Nanobody mutants against the Ectothiorhodospira acetolactate synthase 2 regulatory subunit

The target is the acetolactate synthase 2 regulatory subunit from Ectothiorhodospira.

Target sequence: MNPQFQLLARPADGSLERILRTVRSRGFEVRDMHVRLDDDGHRYHVRLKVAGSRDPAMLARQLEKLCDVEHLAALHTAGAADEPANAPRMAAG

Starting nanobody, numbered sequentially along the chain: EVKLVESGGGLVQPGGSLRLSCAASGGTSDVVSSGWYRQTPGKQRDLVADIYKDGATDYGDSVKGRFTISRDNTKNTVYLQMNSLKPEDTAVYYCARFSLTEGGGRSRLEPYWGQGTQVTVSS

Modelled complex:
Amino acid sequence: MNPQFQLLARPADGSLERILRTVRSRGFEVRDMHVRLDDDGHRYHVRLKVAGSRDPAMLARQLEKLCDVEHLAALHTAGAADEPANAPRMAAG
Amino acid sequence: EVKLVESGGGLVQPGGSLRLSCAASGGTSDVVSSGWYRQTPGKQRDLVADIYKDGATDYGDSVKGRFTISRDNTKNTVYLQMNSLKPEDTAVYYCARFSLTEGGGRSRLEPYWGQGTQVTVSS
């Protein structure tokens, strides 16, 4: 399973590097990353696909703690809907 | 309560076209992006197209050049024009809206999903 996230992040010095460091330090591998700075330069729109065996909700919480990350949406739970509907949005919360 | 209703799916021959619509009702105000994802059995949902608040668009690699996302903010509706359809495009297409939700000092970007519409491209 490849968890997917969308993030809104401030374009501060090192913000993208801190996102990537958090992903790696939590035991996830980056599979795909797309970054767009919005037209006004107010924030990055980040689409992130990762791989790993740990709980993606834990990664989401750690990414949300970054001061640069204003908002995060997790998409991976929607993709698993054929199983019983207990796939957690915040399983480790 | 946000409700997303897809329409426009169906059966089409290879090389054909379809236009999907996603009408939103009862919605929260702070929309970040709206778009379309698709899913085949046994696989995760994959991005098809996304349109951001500022009008920028993003497409999955396999549909770029063939599909076009657009929106009509006065109707609170997002469209997906699908041209040059291939059997590989057969999937359930889901409308998605990503909105900011405020609550309790936590920042949240929340996905809202439609029920999905079947697109079948017969070979």

Every structure and effect here comes from computational prediction, and none has been confirmed by experiment.

Engineered into the starting nanobody, the Leu100Tyr mutation greatly loosens predicted binding. Leu100, in CDR3, rests against the target's Leu8 and His71, and with tyrosine there the nanobody cannot be placed reliably on the target. The ring may be too bulky for the site.

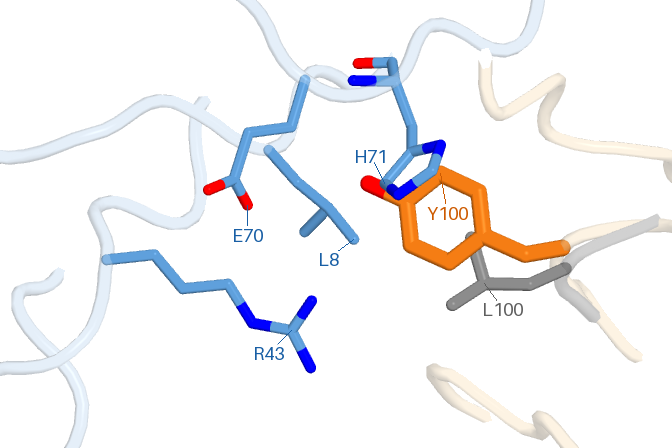
Leu100Tyr laid onto the earlier pose, with the old side chain gray, the new one orange, and target residues Leu8, Arg43, Glu70 and His71 blue. Throughout, dashed lines are the polar contacts of just the one model drawn; the text follows the consensus of the predictions, so the two can differ.

Mutant Leu100Ser is modelled as a severely compromised binder. Again no trustworthy complex emerges. Serine is probably too small and polar to cover the target's Leu8 and His71, so together with tyrosine it suggests a need for a medium-sized hydrophobic side chain.

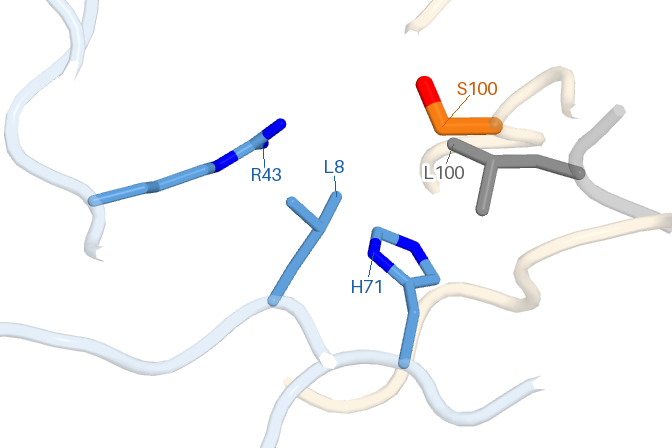
Leu100Ser beside the target's Leu8, Arg43 and His71.

Predicted binding after Ser107Thr and Glu110Pro is reduced. Both CDR3 residues start with only glancing contacts, Ser107 with the target's Glu70 and His71, and Glu110 with its Arg89. The mutant's placement is uncertain, so contacts cannot explain the loss, though either mutation might restrict the loop's shape.

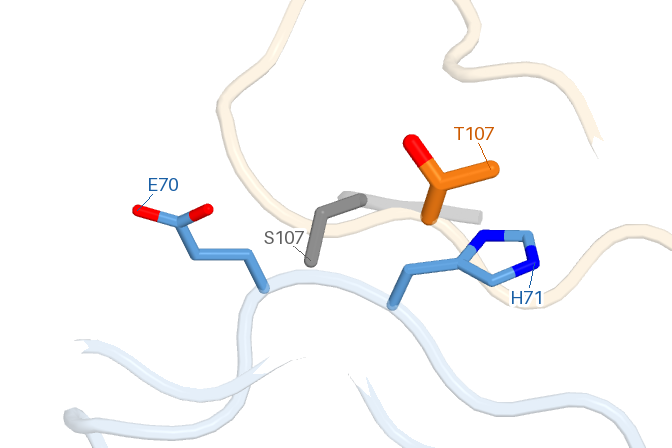
Ser107Thr with the target's Glu70 and His71.

Gly103Arg and Arg108Val on the binder bring predicted binding up from the running best, which is still the starting design. In CDR3, position 103 has no lasting contact before or after, and position 108 just grazes the target's His71 either way. The nanobody shifts on the target, but the contacts offer no clear reason for the gain. Both mutations carry forward.

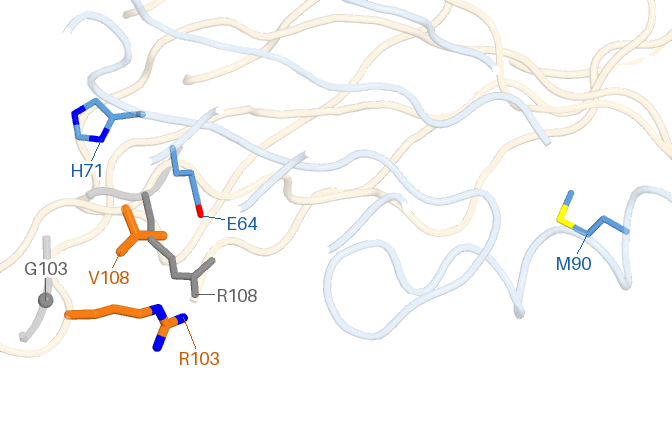
Arg108Val and Gly103Arg with the target's Glu64, His71 and Met90.

Added to the running best, Phe98Leu and Val108Trp tighten modelled binding. In CDR3, Phe98 lies against the target's Gln6, Ala73 and Leu75, and the smaller leucine keeps Gln6 and Leu75. Trp108 only brushes the target's His71, Arg89 and Gly93. The pose moves, and framework Arg45 now leans on the target's Ala78. Better overall seating is a plausible cause, but neither mutation can be credited alone. Both are kept.

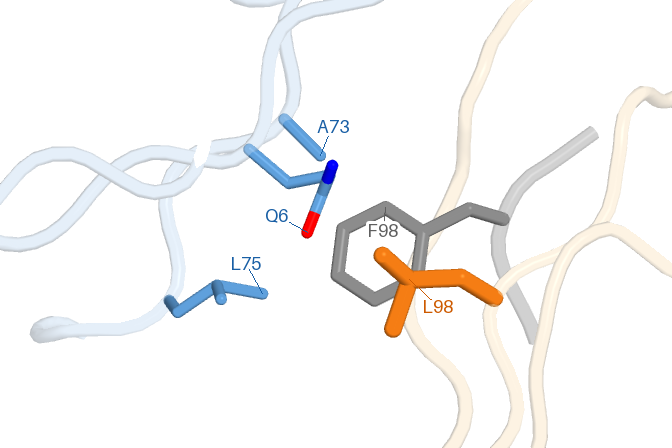
Phe98Leu among the target's Gln6, Ala73 and Leu75.

The mutant with Ala56Asp and Leu98Asn is predicted to be a far poorer binder. Ala56, in CDR2, sits against the target's Arg36, and Leu98 against its Gln6 and Leu75. Aspartate near arginine sounds attractive, but the mutant yields no dependable binding geometry. Both mutations make a nonpolar contact residue polar, and either could be responsible.

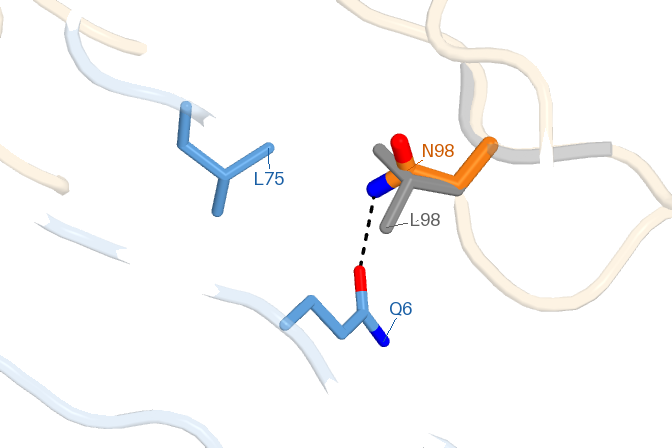
Leu98Asn next to the target's Gln6 and Leu75.

Computed binding after Glu102Pro and Arg103Gly is weaker. CDR3 position 102 has no stable partner in either form. Arg103 by now skims the target's Asn86, Ala87 and Pro88, which glycine does not, and the binder's Arg45 loses its packing and backbone hydrogen bond with the target's Ala78. Altered loop flexibility might be felt elsewhere in the interface.

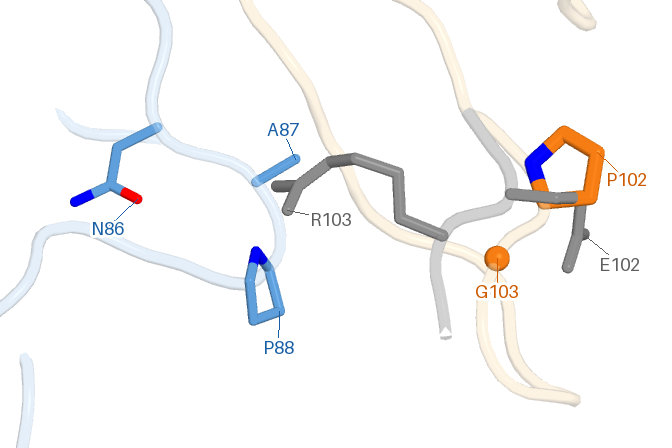
Arg103Gly and Glu102Pro with the target's Asn86, Ala87 and Pro88.

Pro111Phe on the binder raises predicted binding over the running best. Proline at this CDR3 position reaches only the target's Leu75, whereas phenylalanine spreads over Gln6, Ala73, Ala74 and Leu75. The binder's Leu100 also settles against the target's Leu8. In exchange, the binder's Leu98 leaves target Leu75, its Leu109 leaves target Gln6, and its Arg45 loses the hydrogen bond to target Ala78. A broad ring lying over these largely nonpolar strand residues apparently outweighs the losses, and Phe111 joins the running best.

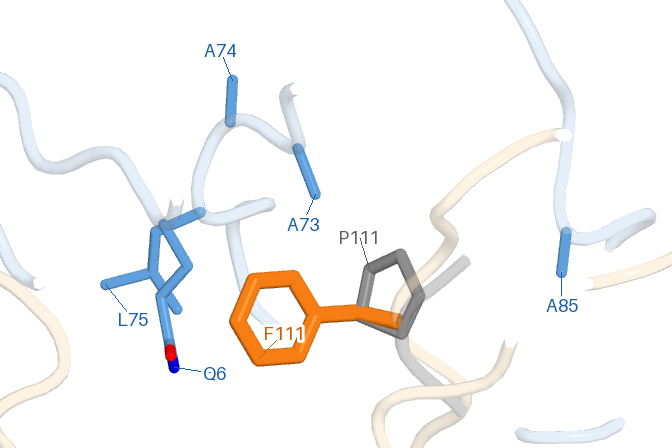
Pro111Phe with the target's Gln6, Ala73, Ala74, Leu75 and Ala85.

Built into the running best, Trp108Val and Phe111Val loosen predicted binding. Position 108 stays in faint contact with the target's His71, but Val111 holds only the target's Leu75. Framework Tyr37 also loses its hydrogen bond to target Arg47 and its contact with Leu75. Reduced coverage at 111 is the more visible explanation, although this pair does not isolate it.

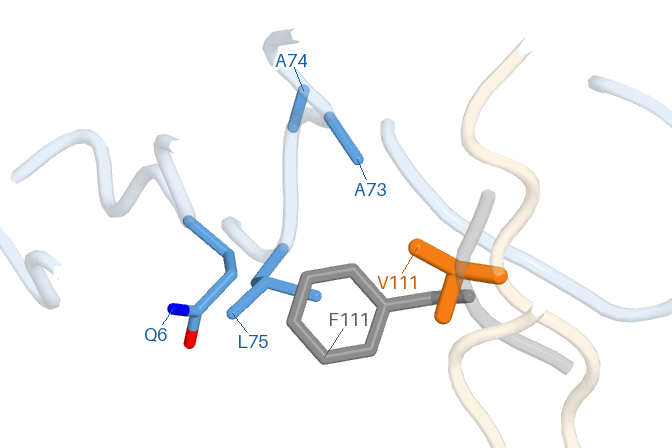
Phe111Val beside the target's Gln6, Ala73, Ala74 and Leu75.

The mutant carrying Leu100Ala and Phe111Leu is computed to be a much weaker binder. It has no reliable bound arrangement to inspect. Leu100 covers the target's Leu8 and His71, and Phe111 its Gln6 and Ala73 through Leu75, so trimming both presumably removes too much hydrophobic surface.

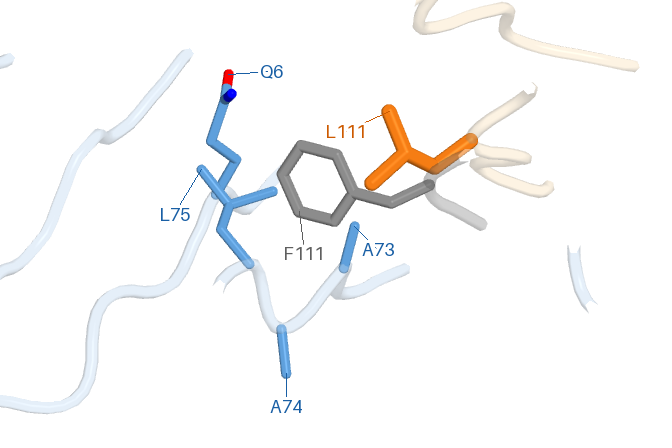
Phe111Leu with the target's Gln6, Ala73, Ala74 and Leu75.

Expected binding after Asp58Tyr and Ser107Gly is about unchanged. In CDR2, Asp58 forms a salt bridge with the target's Arg47, while tyrosine lies against that arginine and His34. Position 107 hydrogen-bonds to the target's His71 through its own backbone, so glycine keeps the bond. The binder's Tyr37 loses its hydrogen bond to Arg47, and its Leu47 and Ala56 come away from target Arg47 and Arg36, respectively. The new packing may offset these losses, and the running best stays as it is.

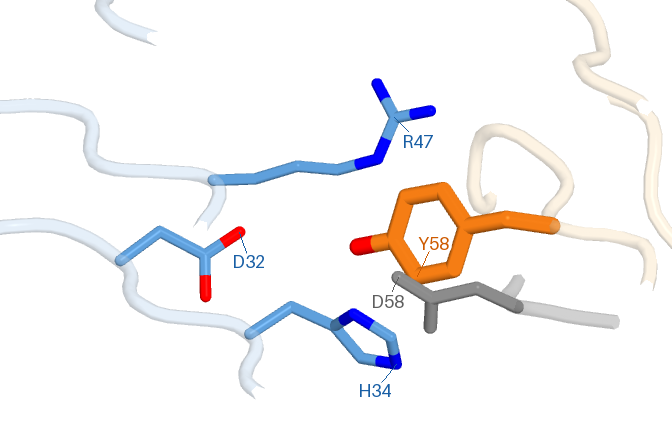
Asp58Tyr near the target's Asp32, His34 and Arg47.

Tyr52Trp and Tyr112Phe on the binder send predicted binding far below the running best. Tyr52, in CDR2, fits against the target's Arg36 and His45 and hydrogen-bonds to its Arg47. Tryptophan keeps only His45. The binder's Tyr37 also loses its bond to Arg47, while its Asp58 gains one to target His34. CDR3 position 112 makes no consistent contact either way, so suspicion falls on position 52, without proof.

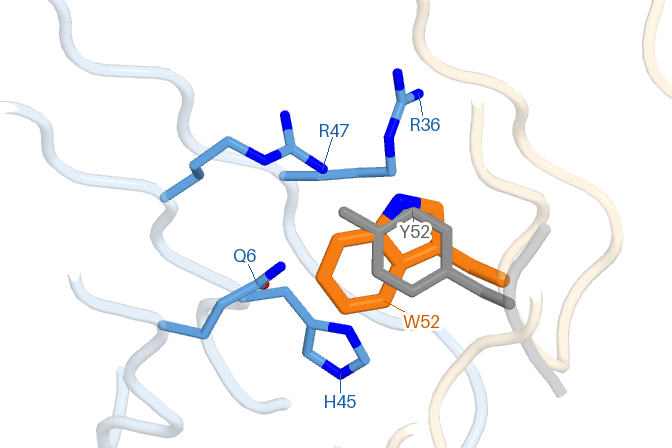
Tyr52Trp among the target's Gln6, Arg36, His45 and Arg47.

Engineered into the running best, Asp50Ile and Arg103Tyr roughly preserve modelled binding. Asp50, in CDR2, gives up its salt bridge with the target's Arg47, and isoleucine merely grazes that residue and Gln6. Position 103 has no persistent contact in either design. The pose shifts, and the binder's Tyr37 loses its bond to Arg47. The contacts do not explain why this costs so little. Neither mutation is kept.

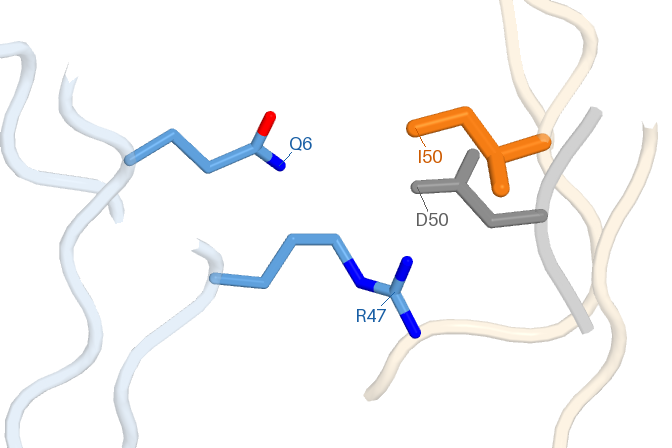
Asp50Ile with the target's Gln6 and Arg47.

Mutant Leu98Pro behaves in the prediction as a badly compromised binder. Leucine presses on the target's Gln6, which proline hardly reaches. The binder's Leu100, Phe111 and Trp113 also lose their contacts with target Leu8, Ala74 and Leu75, respectively. Proline constrains the backbone and lacks an amide hydrogen, so it may distort the base of CDR3.

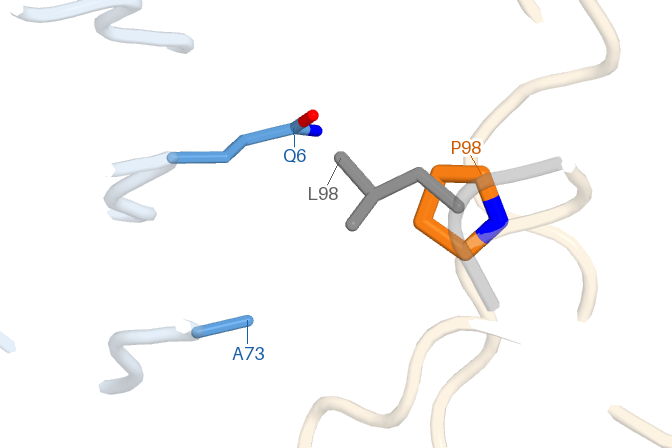
Leu98Pro beside the target's Gln6 and Ala73.

Predicted binding after Val32Leu is lower. Both side chains at this CDR1 position meet the target's Leu8, and the binder's Tyr112 even gains a contact with target Asn86. Nothing in those contacts accounts for the drop, though the compact valine may simply fit better.

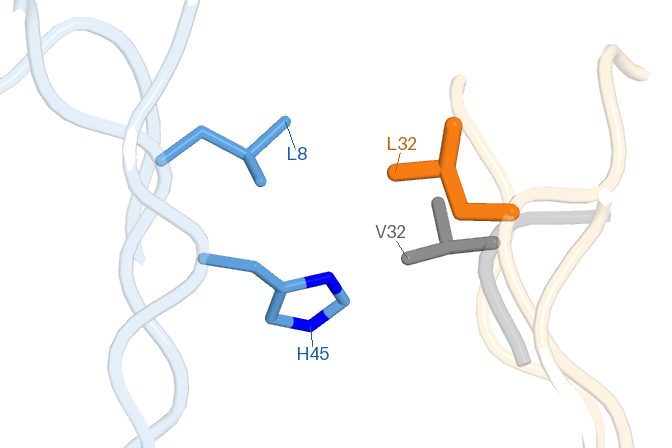
Val32Leu with the target's Leu8 and His45.

Asp54Ile on the binder takes computed binding down from the running best. Asp54, in CDR2, forms a salt bridge with the target's Arg36 and a hydrogen bond to the backbone of its Asp39, despite sitting near that residue's negative charge. Isoleucine removes the repulsion but retains only packing against Asp39. The nanobody shifts, and Arg36 pairs instead with the binder's Asp58 and the backbone of its Thr57. Those substitutes seem not to repay the loss.

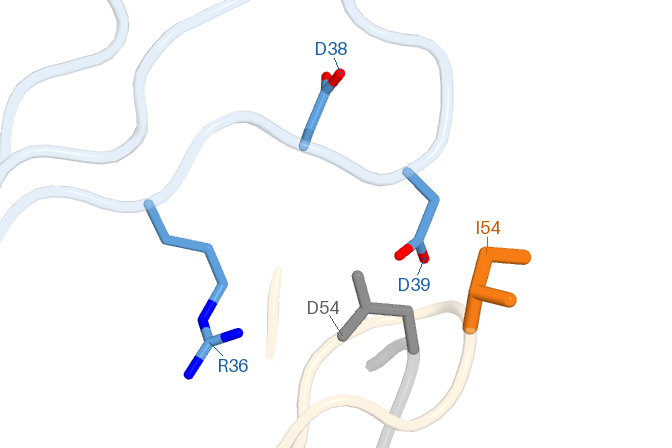
Asp54Ile near the target's Arg36, Asp38 and Asp39.

Introduced into the running best, Ala56Trp and Leu100Gln sharply loosen predicted binding. Trp56 contacts the target's Arg36, as alanine does. Gln100 trades leucine's packing against target Leu8 and His71 for hydrogen bonds to target Arg43 and His71. Such bonds compete with water and may be poor replacements for hydrophobic contact. That fits the other mutants at 100, though Trp56 could contribute.

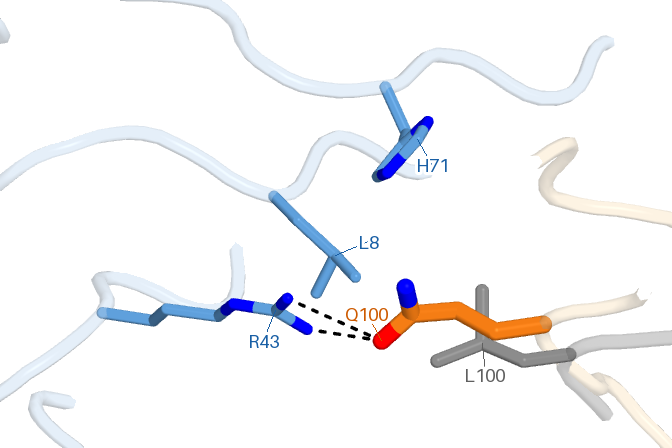
Leu100Gln with the target's Leu8, Arg43 and His71.

The best design overall differs from the start by Phe98Leu, Gly103Arg, Arg108Trp and Pro111Phe. It is predicted to bind far better than the starting nanobody, with moderate confidence in the modelled interface.

Final sequence: EVKLVESGGGLVQPGGSLRLSCAASGGTSDVVSSGWYRQTPGKQRDLVADIYKDGATDYGDSVKGRFTISRDNTKNTVYLQMNSLKPEDTAVYYCARLSLTERGGRSWLEFYWGQGTQVTVSS

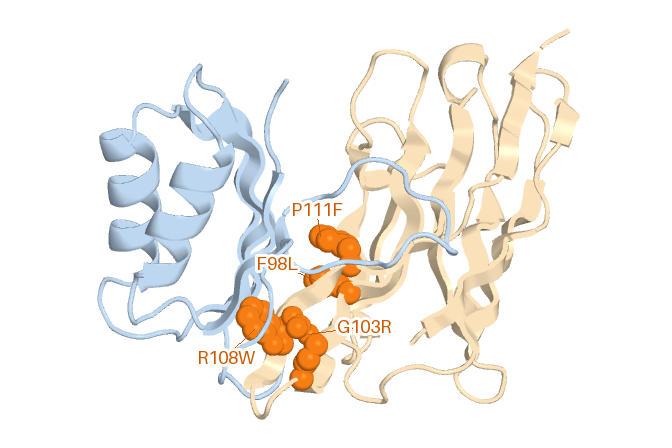
The whole final complex, with the target pale blue, the binder pale orange, and side chains that differ from the start as orange spheres.

Against this target, the predictions favor a hydrophobic CDR3 covering the strand surface formed by the target's Gln6, Leu8 and His71 through Leu75. On the binder, that means leucine at 100, a broad phenylalanine at 111, and leucines at 98 and 109 alongside them, with a compact valine at CDR1 position 32. Arg103 and Trp108 belong to the best design, but they make little contact and their separate contributions are unresolved.

Around the target's Arg36 and Arg47, the predictions favor polar partners in CDR2, particularly Asp54 and probably Tyr52. The binder's Asp50 and Asp58 also pair with Arg47, yet each can be replaced in a double mutant at little predicted cost. Framework residues Tyr37, Gln44 through Leu47, and Trp113 complete the modelled interface, although no mutant tests them directly.

The changes the predictions disfavor are tyrosine or a small or polar residue at binder position 100, proline at 98, leucine at 32 and isoleucine at 54. On the weaker evidence of paired mutations, they also argue against a smaller side chain at 111, asparagine at 98 and tryptophan at 52.